Designing a minibinder against a Kp4 domain protein

A lysine on a loop rich in glycine and serine supplies the only positively charged side chain at the site we are studying. The target is a killer toxin Kp4 domain-containing protein from Agaricomycetes, and the binder is a 90-residue minibinder. None of these binders has been made or tested, so every structure and binding effect is a prediction.

The target sequence: MRSTVTIAACLAFVSLNASASPTTSTNCKGSSNCKNLSVASCDAAERTIVASNTYGTNGAKGNTGVCNGNCGIFVQGSNCAYSGQDLINAYSTLRAAGCQKCGSEVFDNGCEITINYVTGC

The starting binder: GQSHQWNPANSIEGMSQAMINQYLPNNDPKEVAKIIMERVKKKASKKDLEIFIDYLEWQLDRAEEYKFDKKFIKVLKLLIKESKKELKKM

Predicted complex (target, then binder):
Amino acid sequence: MRSTVTIAACLAFVSLNASASPTTSTNCKGSSNCKNLSVASCDAAERTIVASNTYGTNGAKGNTGVCNGNCGIFVQGSNCAYSGQDLINAYSTLRAAGCQKCGSEVFDNGCEITINYVTGC
Amino acid sequence: GQSHQWNPANSIEGMSQAMINQYLPNNDPKEVAKIIMERVKKKASKKDLEIFIDYLEWQLDRAEEYKFDKKFIKVLKLLIKESKKELKKM
């Protein structure tokens, strides 16, 4: 079976393909304790992400994400898993979207990659 | 010490999410909420419970906005209700 993705789709836009594409949305929401976060603490947490690791909620006890102080960068949802590179990309996306403290990248399957206040770090 | 890996077992909010993921597929939302609240009542200080309620309310707002699974939404609502009830006792 031949791939439905063409070389032209890589150069132009995937919008020319007939197949449905995954969608994500972003928001800068969080729990009220996010007002107490230091961005520097979140930046430090981001630096500890290992790009090749898998982070998730699918039985990965103790491997849901990273944290520094009270700032966590982690996966949410039922039976979700993402690479460390996905977490790094989400962090960058959220900061570029203007999220100063907390926020989430939400995927169409209900999974999320989130910056939020955490305890137990 | 500072941890780079976030371990859900070290927090009430993380523990509750892990228990939802473990139990909800095979159990009624009321039973899932009951099991979680039994653990929360045993472990949580007043401050832990306040943080937990704050976390749950944020989660509920998002779950309703993005139309997540109805059983999940029901568990969140039950946890908020029972946690607020428990907080009043403290």
């Amino acid at each position: 079976m031949r791939s439905t993705v063409t070389i032209a789709a890589c150069l132009a836009f995937v919008s020319l393909n007939a197949s449905a594409s995954p969608t994500t949305s972003t928001n800068c929401k969080g729990s009220s304790n996010c007002k107490n976060l230091s961005v520097a603490s979140c930046d430090a947490a981001e630096r500890t992400i290992v790009a090749s690791n898998t982070y998730g909620t699918n039985g990965a006890k103790g491997n849901t994400g990273v944290c520094n102080g009270n700032c966590g960068i982690f996966v949410q949802g039922s039976n979700c898993a993402y690479s460390g590179q996905d977490l790094i990309n989400a962090y960058s996306t959220l900061r570029a979207a203007g999220c100063q403290k907390c926020g989430s990248e939400v995927f169409d399957n209900g999974c999320e990659i989130t910056i939020n206040y955490v305890t137990g770090c | 010490g500072q941890s780079h890996q976030w371990n859900p077992a070290n927090s009430i909010e993380g523990m509750s999410q892990a228990m939802i993921n473990q139990y909800l597929p095979n159990n009624d939302p009321k039973e899932v909420a009951k099991i979680i609240m039994e653990r929360v009542k045993k472990k949580a200080s007043k401050k832990d419970l306040e943080i937990f309620i704050d976390y749950l309310e944020w989660q509920l707002d998002r779950a309703e906005e993005y139309k997540f699974d109805k059983k999940f939404i029901k568990v969140l609502k039950l946890l908020i209700k029972e946690s607020k009830k428990e907080l009043k006792k403290m």

That lysine is the target's Lys29. In the starting model, the binder's third helix lies across it and the neighbouring Gly30 to Asn33. The binder's N-terminal loop follows the target strand from Thr64 to Cys67, and its first helix meets the target's Thr119. Each step makes one or more changes to the running best, which at first is the starting binder.

In step 1, with His4→Gly, predicted binding goes up. The binder's His4 lies in the N-terminal loop and forms a backbone hydrogen bond with the target's Cys67, which glycine keeps. The pairing now extends further: binder Gln2 bonds to the backbone of target Gly69 and rests against Cys121, and binder Ser3 bonds to target Asn68. Glycine's flexibility may let the chain settle along the strand. The change is carried forward.

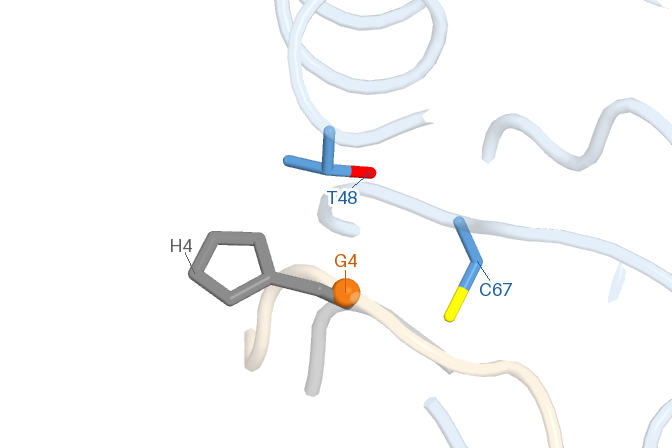
His4→Gly near the target's Thr48 and Cys67, with the old side chain in gray, the new residue in orange and target residues in blue. In every panel, a dashed line is a polar contact in that particular model; some don't hold up in repeat predictions, and the text doesn't count them.

Step 2 swaps in Glu13→Leu + Asp54→His, leaving a much weaker binder in prediction. Glu13, in the first helix, hydrogen-bonds to the target's Thr119, while Asp54, in the third, bonds to the target's Ser31, Ser32 and Asn33. The variant cannot be placed reliably on the target. Two polar attachments are altered together, so we cannot apportion the loss.

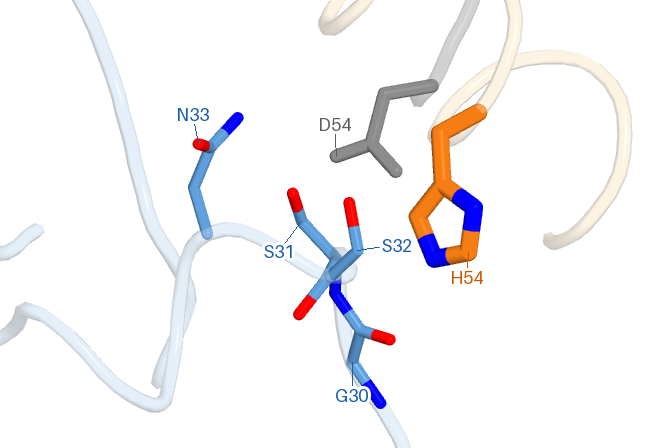
Asp54→His beside the target's Gly30, Ser31, Ser32 and Asn33.

In step 3, Gln59→Lys behaves in the model as a badly compromised binder. Gln59, in the third helix, hydrogen-bonds to the target's Gln76, which the lysine only grazes. The binder's Glu13 and Asp54 also lose bonds, to the target's Thr119 backbone and Asn33 respectively. In this setting, the damage seems to spread beyond the changed residue.

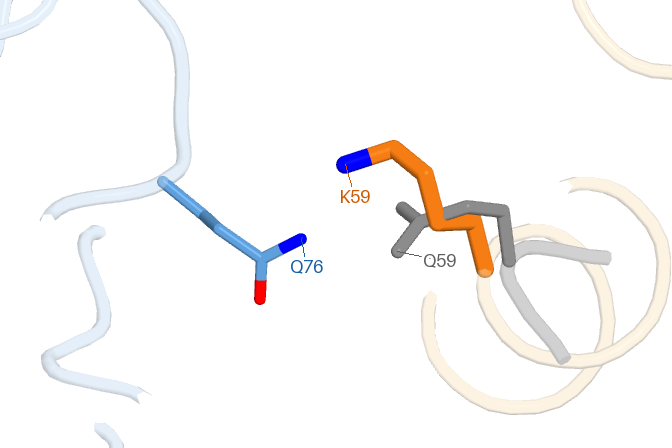
Gln59→Lys with the target's Gln76.

Step 4 tries Trp58→Gln, and predicted engagement of the target wanes sharply. The tryptophan projects from the third helix and covers the target's Gly30, Ser31, Thr114 and Asn116. With glutamine, no dependable complex emerges. These target residues are small or polar, yet they apparently offer a surface that a broad, rigid ring covers better than a flexible amide.

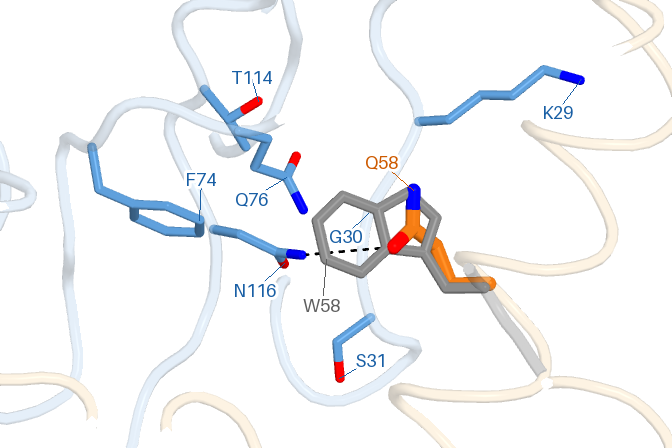
Trp58→Gln among the target's Lys29, Gly30, Ser31, Thr114 and Asn116.

For Glu13→Gln, in step 5, the modelled interface binds worse. Glutamate lies against the target's Thr119 and bonds to both its side chain and its backbone. Glutamine bonds only to backbone, at the target's Tyr117 and Thr119, and the binder's Arg62 loses touch with target Gln76. An amide of nearly the same shape thus rearranges the bonding, though that alone does not show that the charge is essential.

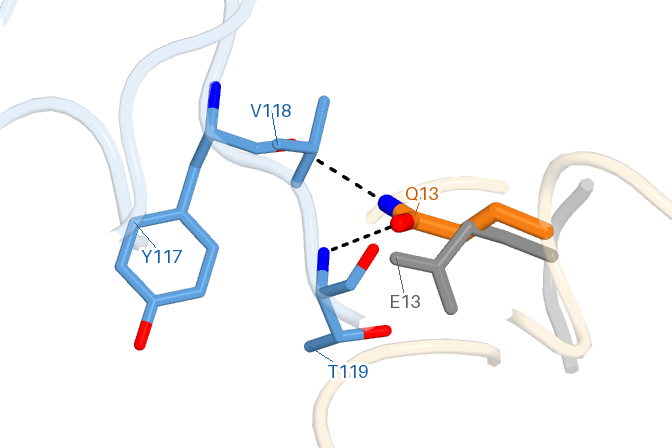
Glu13→Gln beside the target's Tyr117, Val118 and Thr119.

In step 6, Ile51→Asn is expected to weaken the complex. Ile51, in the third helix, nestles against the target's Tyr117 and Thr119. Asparagine keeps the threonine contact and gains a hydrogen bond to target Asn33, but leaves the tyrosine. The new bond probably does not repay the loss of nonpolar contact with an aromatic ring.

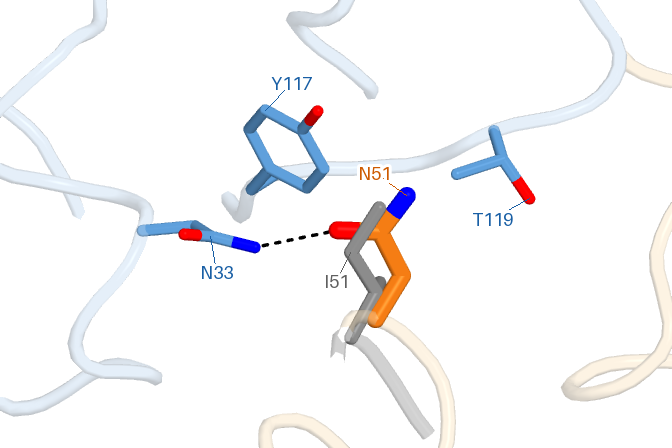
Ile51→Asn with the target's Asn33, Tyr117 and Thr119.

With Asp54→Gln + Phe68→Asn, in step 7, predicted binding goes down. The longer glutamine still bonds to the target's Ser32 and Asn33, but loses Ser31 and the backbone bonds that aspartate makes. Binder Phe68, in the loop after the third helix, only brushes target Gly110 and Glu112, and asparagine finds no lasting partner. The thinner network at position 54 is a plausible cause, although the step does not isolate it.

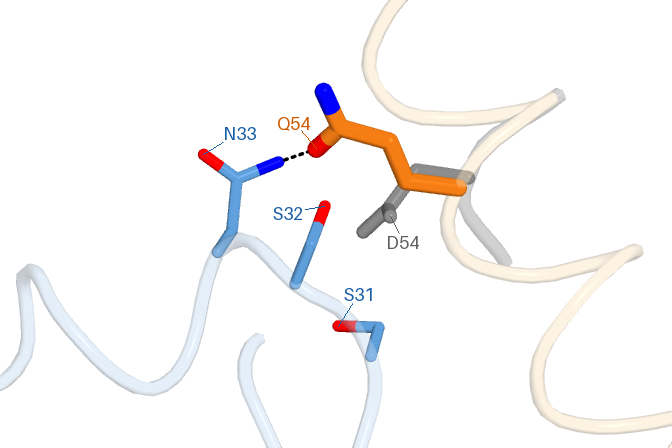
Asp54→Gln beside the target's Ser31, Ser32 and Asn33.

Step 8 swaps in Gln5→Lys + Pro8→Glu + Ser11→Gly + Glu13→Gln, giving a far weaker predicted binder. In the running best, Gln5 touches the target's Asn63, Pro8 its Thr64, and Ser11 and Glu13 its Thr119. The variant's position on the target is uncertain. Losing a proline and gaining a glycine could loosen the loop, but no single change can be blamed.

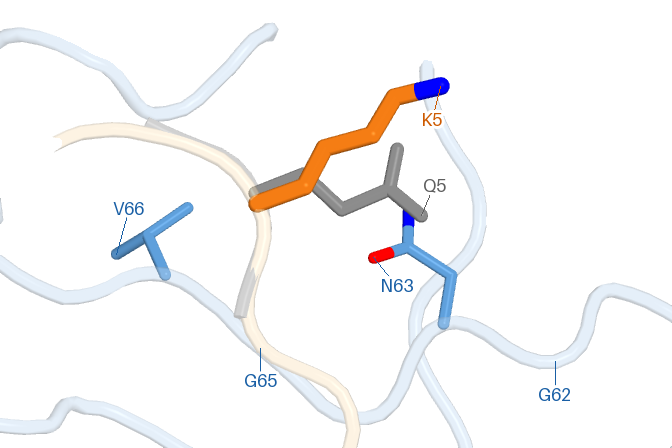
Gln5→Lys near the target's Gly62, Asn63, Gly65 and Val66.

In step 9, Gln2→Gly + Ile35→Leu behaves as an improved binder in the model. Glycine keeps the backbone bond to the target's Gly69 and gives up glutamine's contact with Cys121. Position 35, in the binder's second helix, makes no steady contact with the target in either form. Binder Tyr66 picks up target Glu112, but the contacts offer no clear explanation for the gain. Both changes are kept.

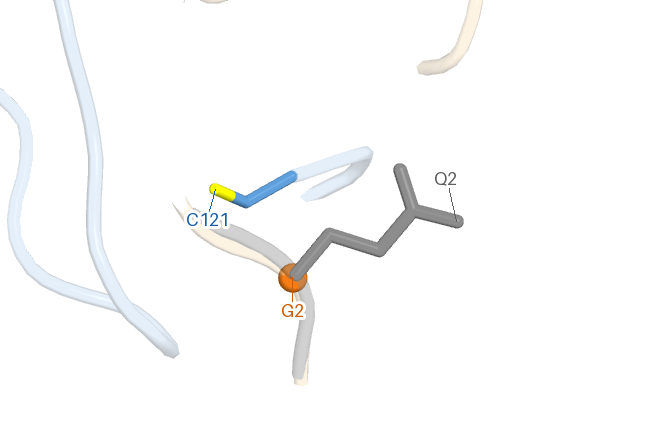
Gln2→Gly next to the target's Cys121.

Step 10 makes Gln5→Asn + Asp54→Glu, and computed engagement falls steeply. By now the binder's Gln5 hydrogen-bonds to the target's Asn53, Tyr55 and Thr48 backbone, while Asp54 still holds Ser31 to Asn33. The variant has no convincing placement. Each change preserves the functional group and alters the length by one carbon, which suggests that reach matters at one or both positions.

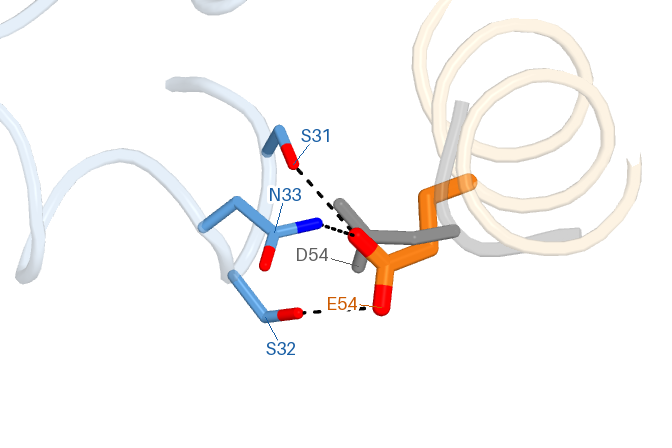
Asp54→Glu beside the target's Ser31, Ser32 and Asn33.

For Asn7→Tyr + Pro8→Ala + Asn10→Gly + Glu13→Ile, in step 11, the interface is predicted to bind much worse. Before the changes, Asn7 skims the target's Gly120, Asn10 rests on it, Pro8 meets Thr64 and Glu13 bonds to Thr119. Afterwards the model cannot settle on a complex. As in step 8, proline leaves and glycine enters the loop, but the individual effects remain entangled.

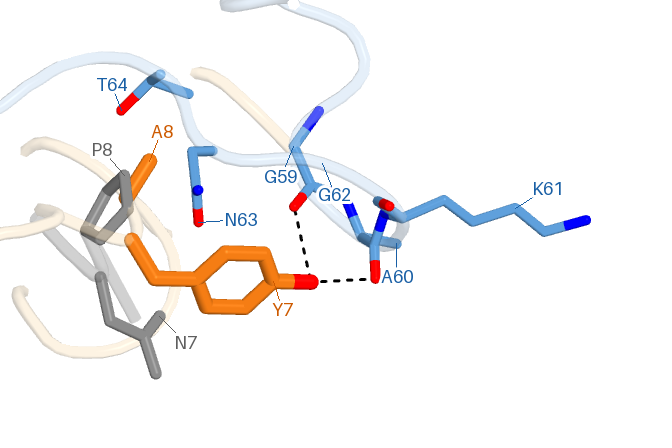
Asn7→Tyr + Pro8→Ala along the target's Gly59 to Thr64.

In step 12, Asn21→Ser + Tyr66→Phe is expected to weaken the complex greatly. Asn21, in the first helix, has only slight contact with the target's Thr57, and serine has none that persists. In the third helix, Tyr66 lies against target Glu112, whereas phenylalanine lies against Val106. The hydroxyl may suit this partly polar surface, but such modest shifts do not account for so large a drop.

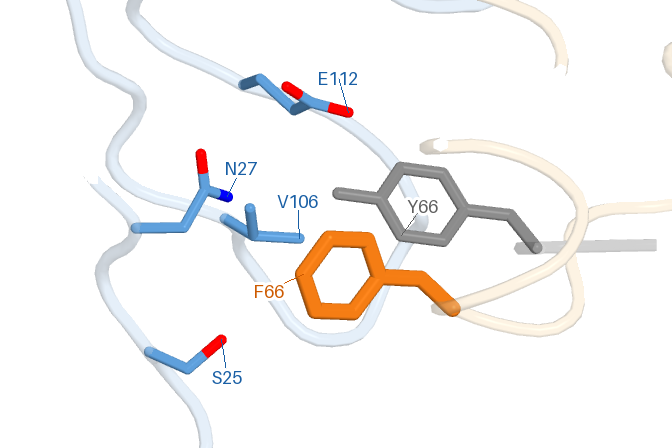
Tyr66→Phe among the target's Ser25, Asn27, Val106 and Glu112.

With Arg62→Met, in step 13, predicted binding goes up. The arginine, in the third helix, touches the target's Gln76 and forms a salt bridge with Glu112. Methionine gives up both and lies against target Asn27 and Lys29. That lysine also gains contact with binder Trp58 and a salt bridge with binder Asp61. A neutral, flexible side chain plausibly suits the lysine's hydrocarbon stem while removing a nearby positive charge. Met62 is carried forward.

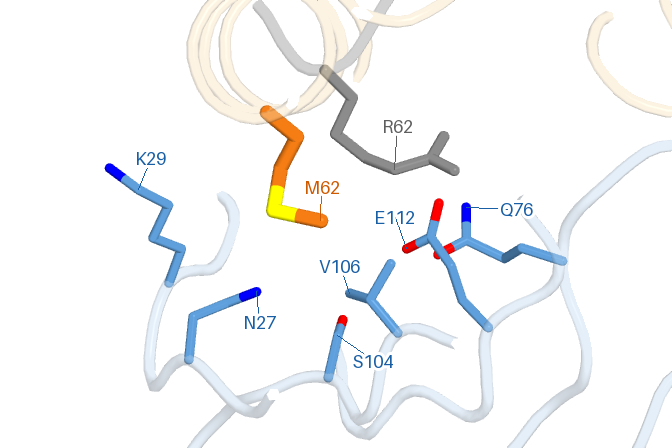
Arg62→Met among the target's Asn27, Lys29, Gln76 and Glu112.

Step 14 swaps in Trp6→Tyr + Tyr55→Phe, leaving a stronger predicted binder. The binder's Trp6 sits against the target's Thr64, Val66, Cys67, Phe74 and Val118. Tyrosine occupies much the same patch, keeps the backbone bond to target Gly65 and adds one to Thr64. The binder's position 55, in the third helix, only skirts target Ser31 and Gln76 with either ring. The smaller ring at position 6 may ease strand pairing, but the two changes share the credit, and both stay.

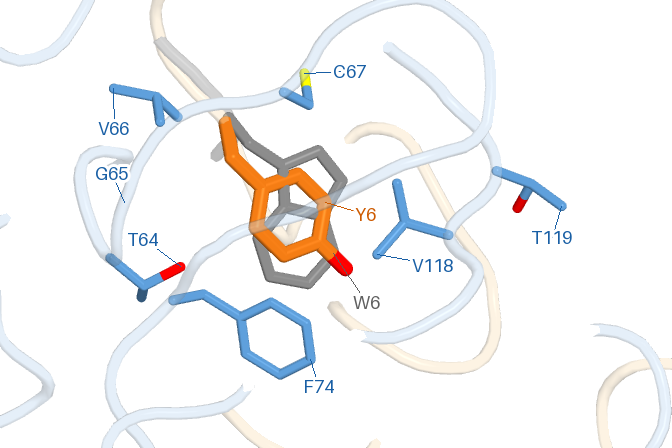
Trp6→Tyr with the target's Thr64 to Cys67, Phe74 and Val118.

In step 15, Asn10→His + Gly14→Gln + Ile51→Val + Phe68→Arg behaves as an improved binder in prediction. Histidine keeps the contact with the target's Gly120, and valine those with Tyr117 and Thr119. Gln14 reaches from the first helix to hydrogen-bond with target Thr64, where glycine had no partner. Arg68 gives up phenylalanine's contact with target Val106, stays against Gly110 and forms a salt bridge with Glu112. The new polar links are plausible contributors, though neither is tested alone. All four changes enter the running best.

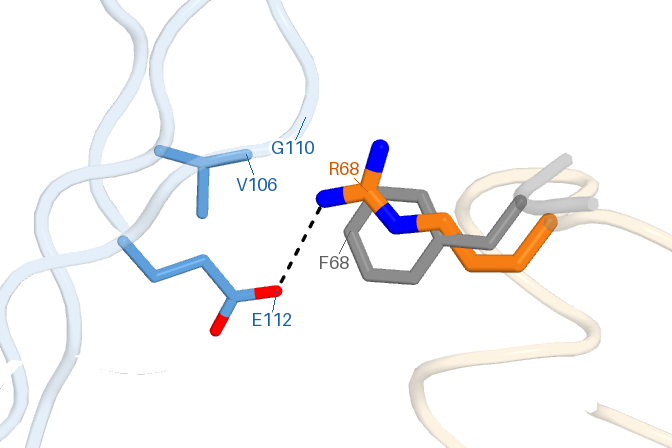
Phe68→Arg near the target's Val106, Gly110 and Glu112.

Step 16 tries His10→Tyr, and modelled engagement wanes. Histidine rests on the target's Gly120, while tyrosine makes only glancing contact with Gly62, Cys67 and Gly120. Binder Tyr66 also slips off target Val106. Since asparagine and histidine both sit against Gly120, tyrosine may be too long for this loop position.

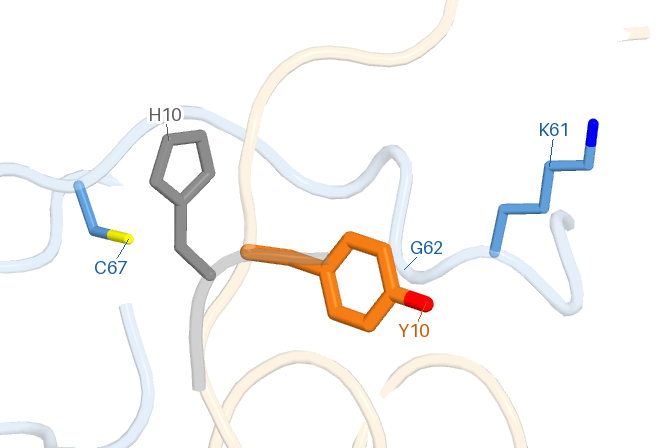
His10→Tyr near the target's Lys61, Gly62 and Cys67, with the old binder laid onto the new pose.

For Asp54→Tyr, in step 17, the predicted interface binds far worse. Aspartate's bonds to the target's Ser31, Ser32 and Asn33 give way to a complex that cannot be modelled with confidence. Here position 54 is changed alone. A short carboxylate probably fits closely against the hydroxyl and backbone NH groups at the start of this target helix, in a way a bulky ring cannot.

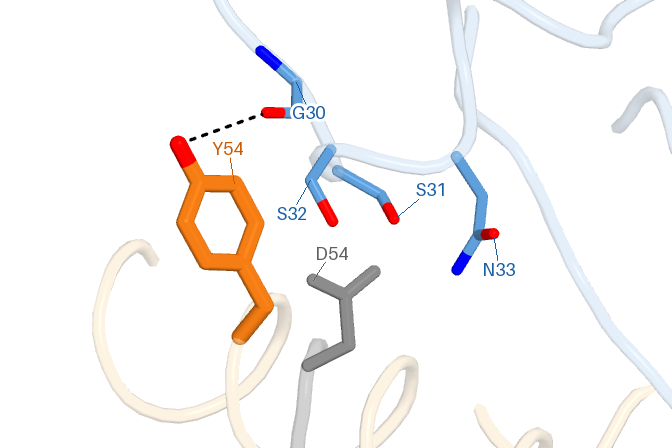
Asp54→Tyr beside the target's Gly30, Ser31, Ser32 and Asn33.

In step 18, Tyr6→Trp + Val51→Leu is expected to weaken the complex substantially. Tryptophan keeps the backbone pairing and adds contact with the target's Thr64 and Phe74, but leucine scarcely meets Tyr117 and Thr119, where valine sits snugly. The binder's Gln14, Gln17 and Asn21 lose their bonds to target Thr64, Gln76 and Gly77 respectively. Either larger side chain might displace the first helix, so more contact at one position need not mean a better interface.

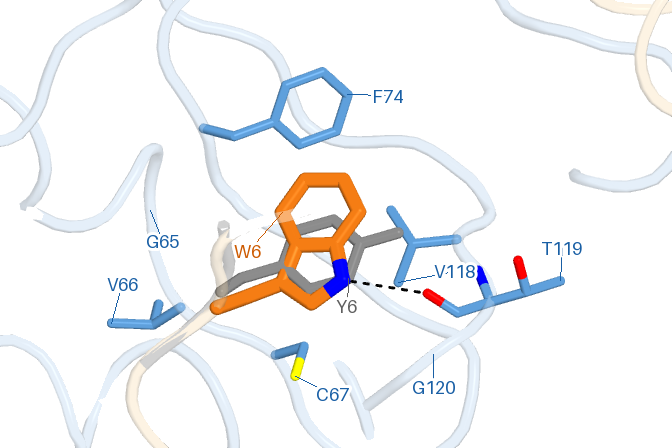
Tyr6→Trp with the target's Gly65 to Cys67, Phe74 and Val118 to Gly120.

With Glu13→Ala + Gln59→Lys, in step 19, predicted binding stays about where it is. Alanine loses the hydrogen bond to the target's Thr119, while lysine this time does bond to target Gln76, and binder Gln17 lets go of that residue. Compare steps 3 and 5, where changes at these positions are costly. The remodelled interface may be more forgiving, or the two changes may compensate for each other. Neither is adopted.

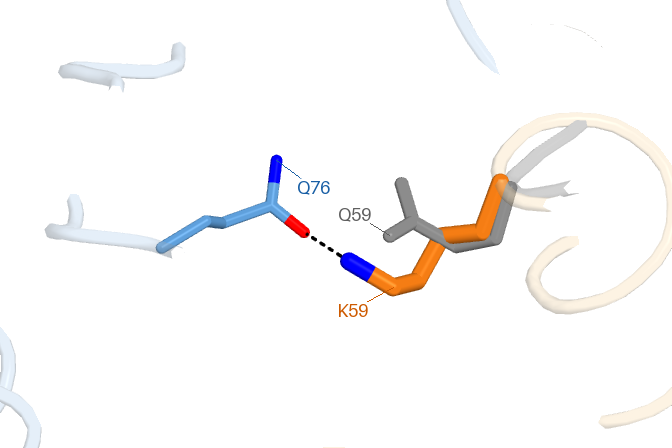
Gln59→Lys with the target's Gln76.

The best design overall is the one from step 15, which is predicted to bind far better than the start and has a confidently modelled interface. It carries Gln2→Gly + His4→Gly + Trp6→Tyr + Asn10→His + Gly14→Gln + Ile35→Leu + Ile51→Val + Tyr55→Phe + Arg62→Met + Phe68→Arg.

Its sequence: GGSGQYNPAHSIEQMSQAMINQYLPNNDPKEVAKLIMERVKKKASKKDLEVFIDFLEWQLDMAEEYKRDKKFIKVLKLLIKESKKELKKM

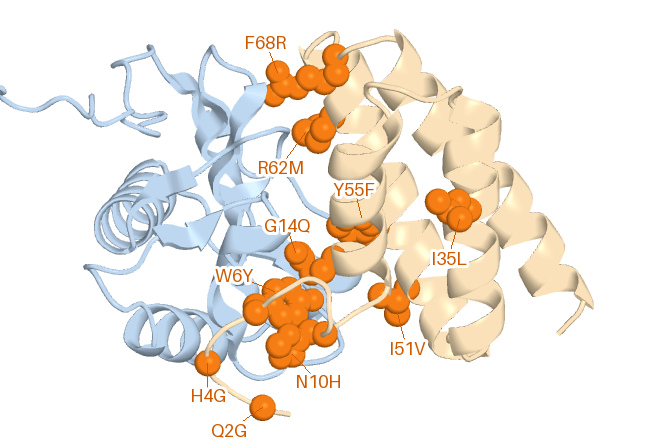
The whole final complex, with the target in pale blue, the binder in pale orange and side chains that differ from the start as orange spheres.

What does this target want from a binder? Above all, the predictions favor a short carboxylate at binder position 54, facing the target's Ser31 to Asn33, and tryptophan at 58, covering Gly30, Ser31, Thr114 and Asn116. Every variant that replaces either fares worse. They also favor an N-terminal loop that pairs with the target's backbone between Thr64 and Gly69, with glycines at binder positions 2 and 4, an aromatic ring at 6, tyrosine in the best design, and a residue of moderate size at 10.

Along the binder's third helix, the predictions favor valine or isoleucine at 51 against the target's Tyr117 and Thr119, and methionine at 62 beside Lys29. The best design completes this region with Glu65 paired to target Lys29, Tyr66 bonded to target Asn27 and Arg68 paired to target Glu112. Binder Glu13 and Gln59 are sensible defaults whose importance depends on context. The models argue against lengthening or enlarging Asp54, trading Trp58 or the branched residue at 51 for an amide, putting tyrosine at 10, and altering Pro8 together with several of its neighbours.